# Nanobody recognition of an MmcB-related protein

The target is the DNA repair protein MmcB-related protein from Paracoccaceae.

Target sequence: MQDVSVSFMLNAMENPAPPASDGLPAMPGQRLARGVARFLTGLGHAPLTEFVPGGRLRVDVISISAKGEIWVIECKSSRADFTSDRKWQSYLAYCDRFFWAVGSDFPEELLPGDTGMIRADSWGAELIRMAPETRLAGARRTRLMREIARVSTRRLLALNDPMGVSGAAF

Starting nanobody, numbered sequentially along the chain: QVQLAESGGGLVQPGGSLRLSCSASGGFSSIILMGWYRQAPGKQRELVASIAGGDYGYTNYADSVKGRFTISRDNVEKRVYLEMNNLKPEDTAVYYCNAWTDDGQYWGQGTQVTVSS

In silico complex, binder last:
């Protein structure tokens, strides 16, 4: 058990339900996102997976630090996964810091050097390179925080009342 | 600027124990993550254990040391410890204290741990 803080254990209003039995996602990118989310929670961030900040972009992990900094983390499980992603620069408009999350067998030299890097598995992560900070403009930050709050609260309701909510994807 | 200093390395027999200490000065409260890395001859530096700052309680361990090593943090003394039990010859390495802040990464000078009969 790596995270034993009472406050960490009691944040049920912010927690998604645990994974199903065995606890591990089927998809490699989701396995990385699980480890990233556990790591970010341990740093005092509030992470959210599979988030759409607006438009048609889906972010693997977005988190809010204790001081309000917004991180976006894109998980890449293979060379092909990375090279086929032609839209990742668009995520820079939705965060103060941008990171790649990859497994230990990923060719790290493919990743742009002016971005952050996290090495992860399903259980945790290691910070390899801190992303440079490019602060979000105030209006965009306000809009993004509102959407994060809306998605988070709706997902929490769906966990608390799965029979009464149509399981909308948030 | 954060400055890190390690102590507690040395020579120990297989099955023995050591406790490494890392003191941090010049900004302990600004550290978001501290840990221990090690580098054996001919190998790349690898994470051994890490611990988050503040009250969040996060720790992480390399698989090779789980159950044998324990990382802990003393906020009053501004130190991080690595308690190493049941040491094996493959644990032989230079151990480095590491810290992350918002502005960057800091390293200690390293302390040698040798596990040999």
């Amino acid at each position: 058990m790596q995270d034993v803080s009472v406050s960490f254990m009691l944040n049920a209003m912010e927690n998604p339900a645990p994974p199903a039995s065995d606890g591990l996602p089927a998809m490699p990118g989701q396995r990385l996102a699980r480890g990233v989310a556990r790591f970010l929670t341990g740093l005092g961030h509030a992470p959210l997976t599979e988030f759409v900040p607006g438009g048609r972009l889906r972010v693997d992990v977005i988190s809010i630090s204790a001081k309000g900094e917004i991180w976006v983390i894109e998980c890449k499980s293979s060379r092909a996964d990375f090279t086929s992603d032609r839209k990742w620069q668009s995520y820079l408009a939705y965060c103060d810091r941008f990171f790649w999350a990859v497994g230990s067998d990923f060719p790290e030299e493919l990743l742009p050097g002016d971005t952050g890097m996290i090495r992860a598995d399903s259980w945790g992560a290691e910070l390899i390179r801190m992303a440079p900070e490019t602060r979000l403009a105030g209006a965009r930050r306000t809009r993004l925080m509102r959407e994060i709050a809306r998605v988070s609260t709706r997902r929490l309701l769906a966990l608390n009342d799965p029979m009464g909510v149509s399981g909308a994807a948030f | 600027q954060v400055q890190l200093a390690e102590s507690g390395g040395g020579l120990v027999q297989p099955g023995g124990s050591l406790r490494l200490s890392c003191s941090a000065s010049g900004g302990f409260s600004s550290i978001i993550l501290m840990g221990w890395y090690r580098q054996a001859p001919g190998k790349q530096r690898e994470l051994v254990a890490s611990i988050a700052g503040g009250d969040y309680g996060y720790t992480n361990y390399a698989d090779s040391v789980k159950g044998r090593f324990t990382i802990s943090r003393d906020n009053v003394e501004k130190r991080v410890y690595l308690e190493m039990n049941n040491l094996k010859p493959e644990d032989t390495a230079v151990y480095y204290c590491n810290a992350w802040t918002d502005d960057g990464q800091y390293w200690g000078q390293g302390t040698q741990v040798t596990v040999s009969s």

All structures here are computer models, and every effect on binding is predicted from them rather than measured.

## 1. Y58W

Y58, in the nanobody's CDR2, rests against target residues R38, F39 and G42. With tryptophan in its place, the design is predicted to bind far worse than the parent sequence, the best design so far. No reliable binding arrangement emerges. The larger double ring may not fit against this helical stretch of the target.

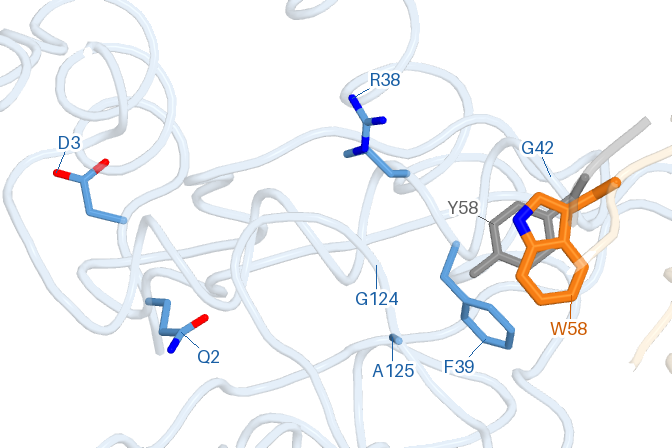
Y58W near target R38, F39 and G42, with the old side chain in gray, the new one in orange and target residues in blue. In every panel, a dashed line is a polar contact in that particular model; the description keeps to bonds found in a majority of the models.

## 2. Y56G

Y56, also in CDR2, lies across target G42, L43 and G44, where a helix ends. Predicted binding is greatly reduced by the substitution, and the model cannot place the nanobody with confidence. Target glycines leave backbone exposed for a flat ring to cover. Glycine in the binder probably forfeits that cover and loosens the loop as well.

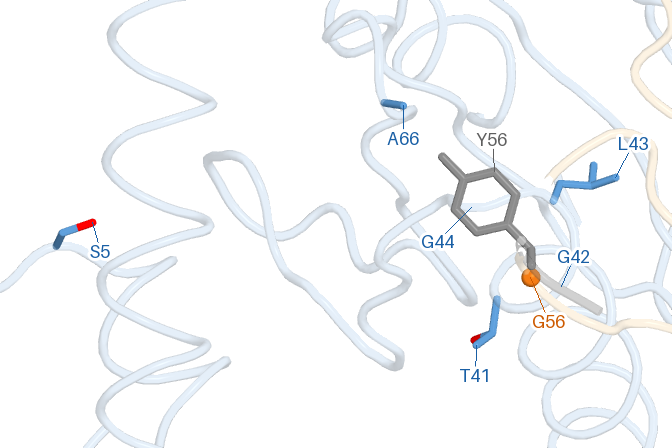
Y56G beside target G42, L43 and G44.

## 3. T101V

T101 in CDR3 only grazes target M130. Exchanging its hydroxyl for a methyl group makes the modelled interaction weaker.

V101 has no lasting target contact. Binder I32 gains contact with target L43 and binder D103 pairs with target R97, but binder D102 loses its salt bridge to target K67 and moves away from target E69. The cost may therefore be indirect, arising from a rearranged CDR3.

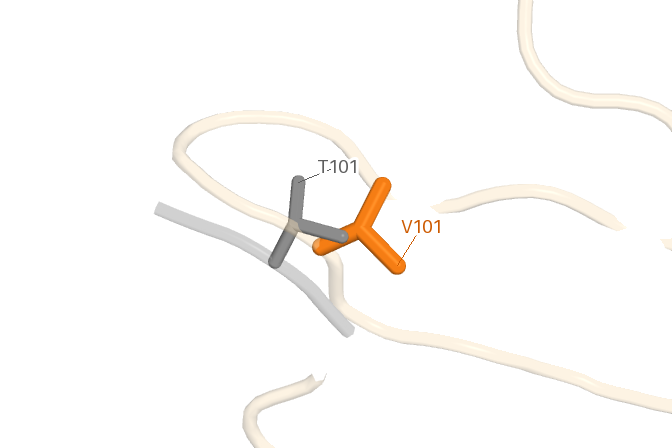
T101V, with no target residue near enough to be drawn.

## 4. Y58D

Aspartate replaces the ring that meets target R38, F39 and G42. The substitution is predicted to be severely damaging, and it leaves no dependable model of the complex. Although target R38 offers an opposite charge, a short carboxylate is probably a poor replacement for a broad ring against F39 and G42.

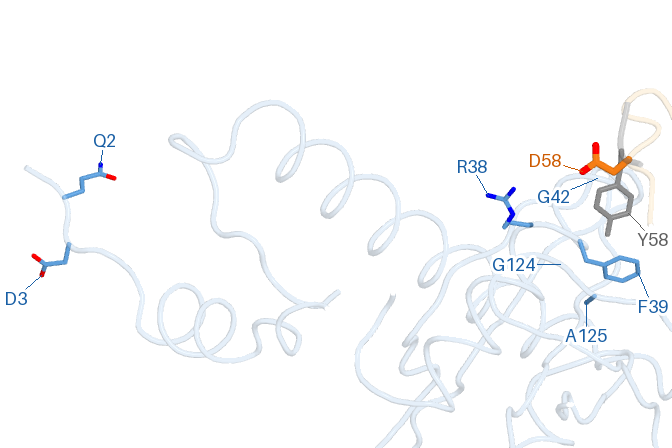
Y58D near target R38, F39 and G42.

## 5. L33K

L33 in CDR1 makes hydrophobic contact with target F39 and L43. The predicted effect of lysine is strongly negative, and the nanobody's placement becomes uncertain. Burying a charged amine against these nonpolar side chains would mean stripping away its water with little in return.

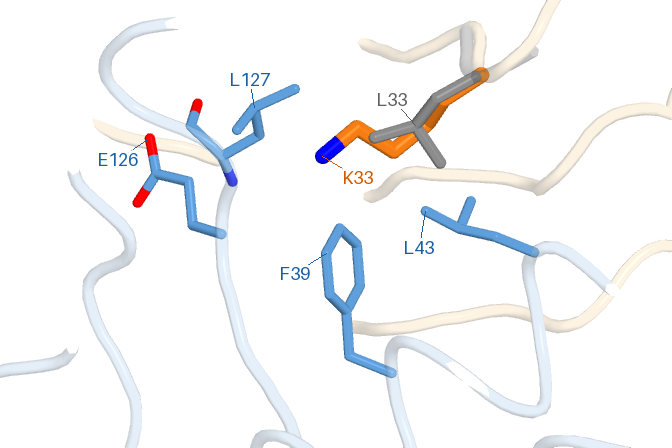
L33K, laid onto the parent's pose, with target F39, L43, E126 and L127.

## 6. L33F

Phenylalanine offers target F39 and L43 a larger hydrophobic partner than the binder's leucine. This design is predicted to bind much worse, again without a convincing docked structure. Together with the lysine result, this suggests that the site selects for shape as well as nonpolar character, and that a rigid ring cannot sit where the branched leucine does.

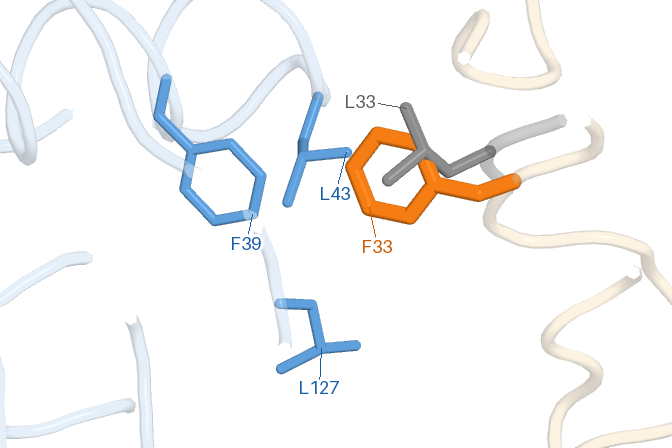
L33F among target F39, L43 and L127.

## 7. W100F

W100 in CDR3 spans target L127, I128 and R129 on a strand and reaches M130 just beyond it. Predicted binding is improved with phenylalanine, and this design becomes the parent sequence.

F100 keeps the strand contacts and gives up M130, while binder D102 gains a backbone hydrogen bond to target R97. The smaller ring may let CDR3 settle more closely against the target.

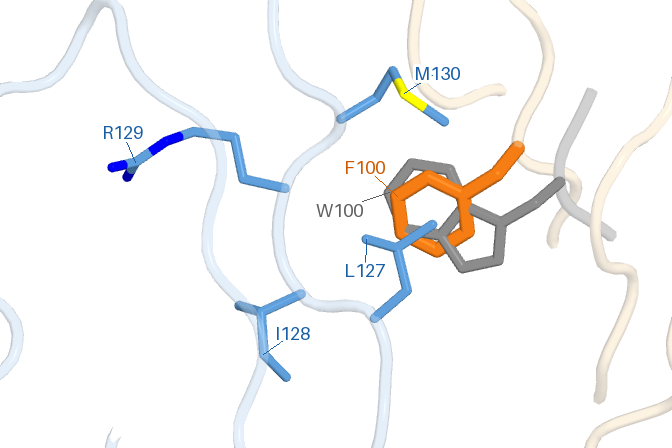
W100F against target L127, I128, R129 and M130.

## 8. Y58F

In the new parent sequence, binder Y58 touches target F39 and G42 and hydrogen-bonds to the backbone of target A125. Without its hydroxyl, the modelled interaction gets weaker.

F58 retains only the G42 contact. The hydroxyl probably does two jobs, bonding to A125 and holding the ring against F39. The penalty is milder than with tryptophan or aspartate, consistent with ring shape mattering in its own right.

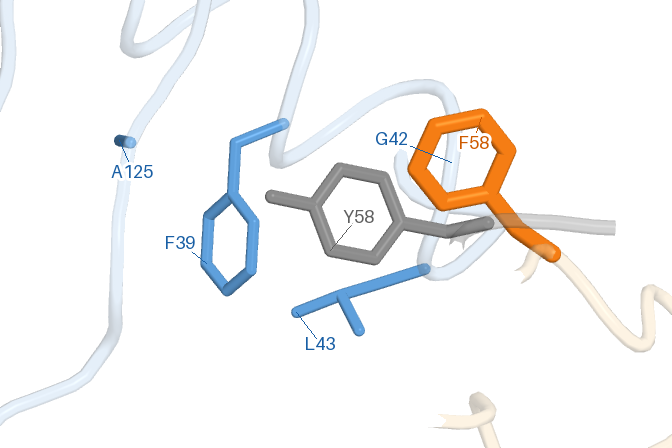
Y58F with target F39, G42, L43 and A125.

## 9. F100M

Flexible methionine replaces the binder ring lying along target L127, I128 and R129. The design is predicted to bind worse.

M100 touches L127 and M130 but loses I128 and R129. Binder L33 gains contacts with target L43 and L127, and binder Q105 bonds to the backbone of target I128, yet these do not compensate. A flat ring seems to cover the strand better than a thin chain.

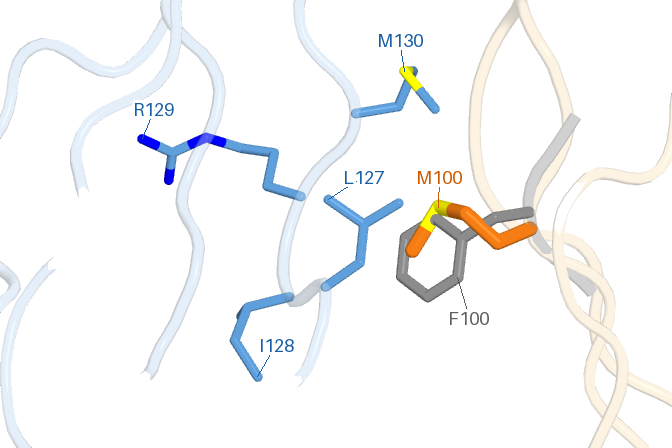
F100M beside target L127, I128, R129 and M130.

## 10. Y58K

Lysine takes the place of the tyrosine that links target F39 and G42 with the A125 backbone. Predicted binding is sharply reduced.

K58 touches only G42. That is also true of F58, so the contacts alone do not explain the larger penalty. Losing the ring while bringing a charge to a partly nonpolar surface is a plausible cause.

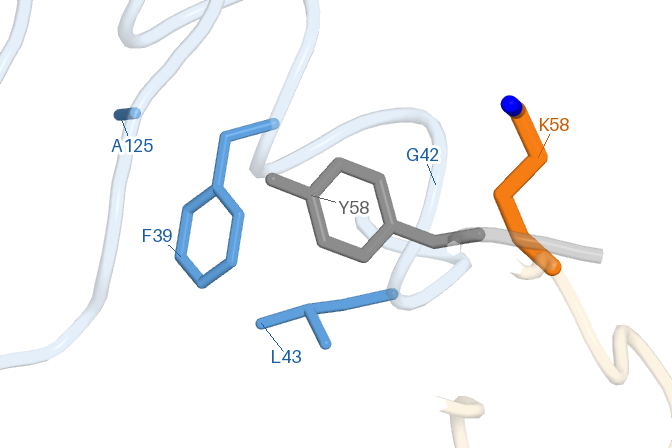
Y58K near target F39, G42, L43 and A125.

## 11. Y58F/F100I/T101N

In the parent sequence, Y58 engages target F39, G42 and A125, F100 covers target L127 to R129, and T101 brushes target M130. The combined substitutions are predicted to be highly damaging, and no trustworthy complex results. Y58F alone carries a smaller penalty, so the CDR3 changes probably add to it, though their shares cannot be separated.

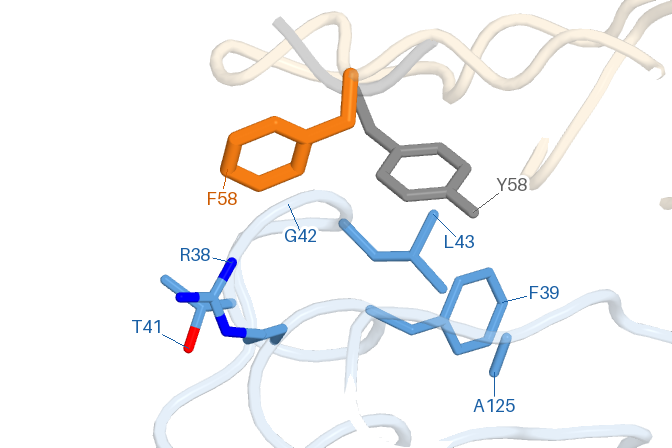
Y58F from this design, laid onto the parent's pose, near target F39, G42 and A125.

## 12. I32V/Y56Q/G57Y

Binder I32 in CDR1 contacts target L43. In CDR2, Y56 covers target L43 and G44, and G57 skims target G42. The predicted effect of changing all three is negative.

V32 touches target M130 instead of L43, and Y57 finds no stable partner. Q56 keeps the L43 and G44 contacts and adds a hydrogen bond to the G44 backbone. That bond does not rescue the combination, and no single substitution can be blamed.

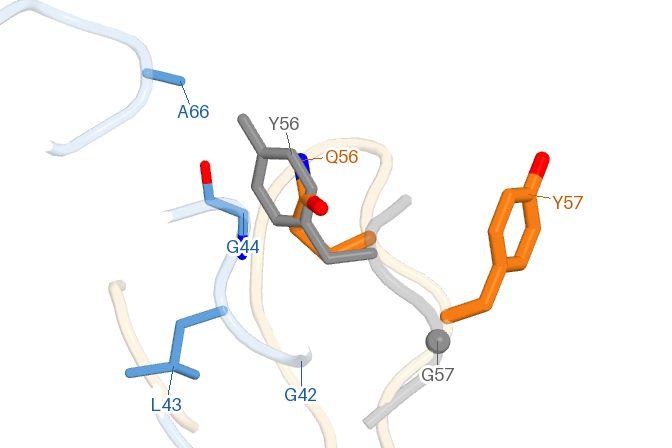
Y56Q and G57Y near target G42, L43, G44 and A66.

## 13. F100Y

This substitution adds a hydroxyl to the binder ring on target L127, I128 and R129. The modelled interaction becomes weaker.

Like methionine, Y100 contacts L127 and M130 and loses I128 and R129. Binder Y37 also loses its hydrogen bond to target E126. These losses appear to outweigh new contacts from binder L33 to target L43 and L127, and a backbone hydrogen bond between binder Y58 and target G42. The site seems to prefer a compact ring with no polar group.

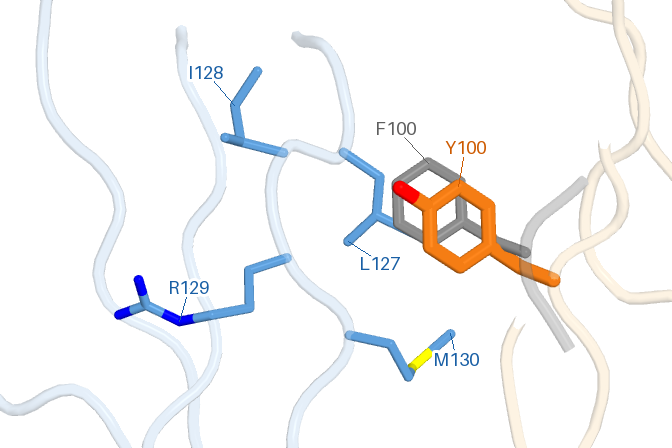
F100Y against target L127, I128, R129 and M130.

## 14. Q105D

Q105 in CDR3 makes only glancing contact with target I128. With aspartate here, the design is predicted to bind far worse.

The nanobody adopts a different pose, in which D105 has no consistent target contact. Losing so marginal a contact hardly explains the result. A short acidic side chain may be unwelcome beside the strand, or it may alter the shape of CDR3.

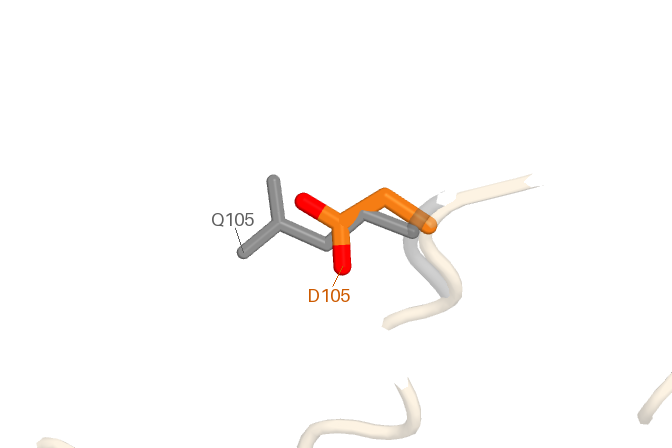
Q105D, with the parent laid onto the new pose and no target residue close enough to be drawn.

## 15. G53N

G53 in CDR2 has no persistent contact with the target. Asparagine is predicted to be advantageous, and it joins F100 in the parent sequence.

N53 makes no steady contact either. Elsewhere, binder L33 gains contacts with target L43 and L127, and binder Y58 forms a backbone-to-backbone hydrogen bond with target G42. These also appear with F100Y, but here they come with F100 intact. Replacing a flexible glycine may steady CDR2, although the contacts do not establish this.

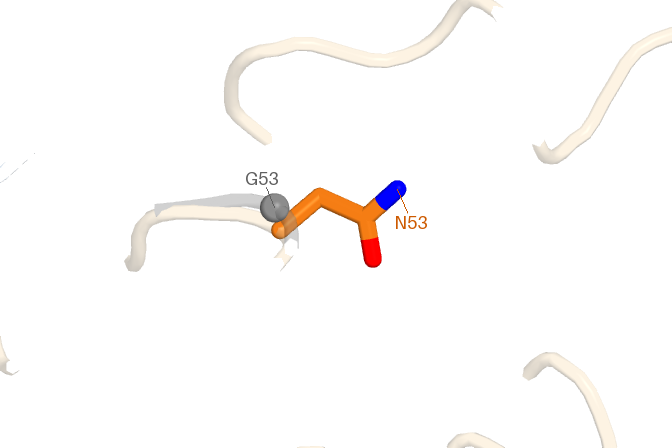
G53N, with no target residue within drawing range.

## 16. F28T/I32L/Q105R

In CDR1, F28 has no regular target partner and I32 touches target L43 and M130. In CDR3, Q105 lightly brushes target I128. The design is predicted to bind better, and all three substitutions pass into the parent sequence.

T28 remains free of steady contacts. L32 keeps L43 and trades M130 for target W71, while R105 hydrogen-bonds to the I128 backbone. Leucine's different branching and arginine's long reach could each help, but the gain can be credited only to the set.

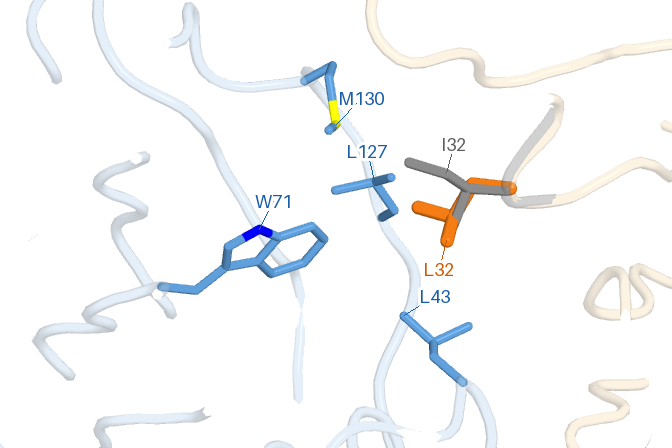
I32L among target L43, W71, L127 and M130.

## 17. S30D/D102V/G104S

Binder S30 in CDR1 has no stable target contact, and G104 in CDR3 just reaches target M130. Binder D102 forms salt bridges with target K67 and R97 and a backbone hydrogen bond to R97, while lying near the like charge of target E69. Predicted binding is greatly reduced by the three substitutions.

V102 keeps only the backbone bond, D30 merely grazes K67, and S104 has no lasting contact. Binder D103 now pairs with R97, but binder Y58 loses its backbone bond to target G42 and binder F100 loses target R129. The missing D102 salt bridges are a likely cause, though that substitution is not isolated.

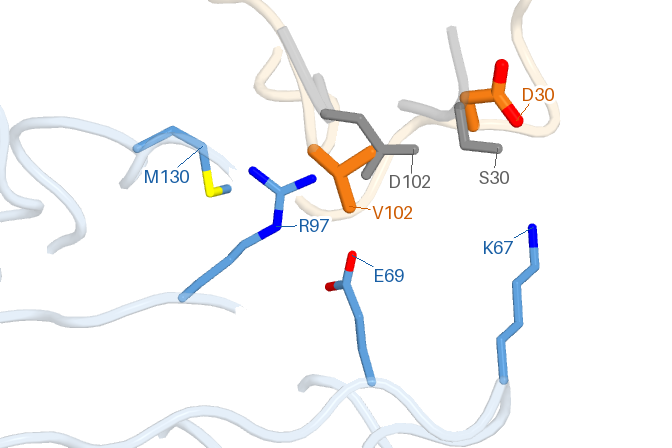
D102V and S30D near target K67, E69, R97 and M130.

## What the target asks of a binder

The best design overall is design 16, which carries F28T/I32L/G53N/W100F/Q105R. It has a confidently modelled interface and is predicted to bind far better than the starting nanobody.

Its sequence is: QVQLAESGGGLVQPGGSLRLSCSASGGTSSILLMGWYRQAPGKQRELVASIANGDYGYTNYADSVKGRFTISRDNVEKRVYLEMNNLKPEDTAVYYCNAFTDDGRYWGQGTQVTVSS

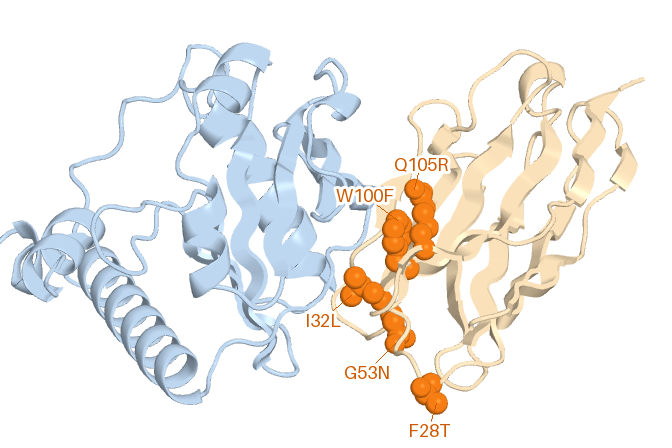
The whole final complex, with the target in pale blue, the binder in pale orange and side chains that differ from the start as orange spheres.

Around target F39 to G44, the predictions favor closely fitted aliphatic and aromatic side chains. Binder L33 meets target F39, L43 and L127, and L32, introduced as part of a set, meets target L43 and W71. Binder Y56 covers the end of the helix. Position 58 favors tyrosine, whose ring lies on target F39 and G42 while its hydroxyl reaches the A125 backbone.

Along target E126 to R129, the models favor phenylalanine at binder position 100 over tryptophan, tyrosine or methionine. Framework residues Y37 and L47, neither of them varied, hold target E126, and binder R105 bonds to the I128 backbone. Binder D102 supplies an acidic partner for target K67 and R97. At binder position 53, asparagine is preferred to glycine despite making no steady contact.

The predictions argue against charge or added bulk at binder positions 33 and 58, glycine at 56, valine at 101 and aspartate at 105. Less directly, they also argue against giving up the salt bridges of D102.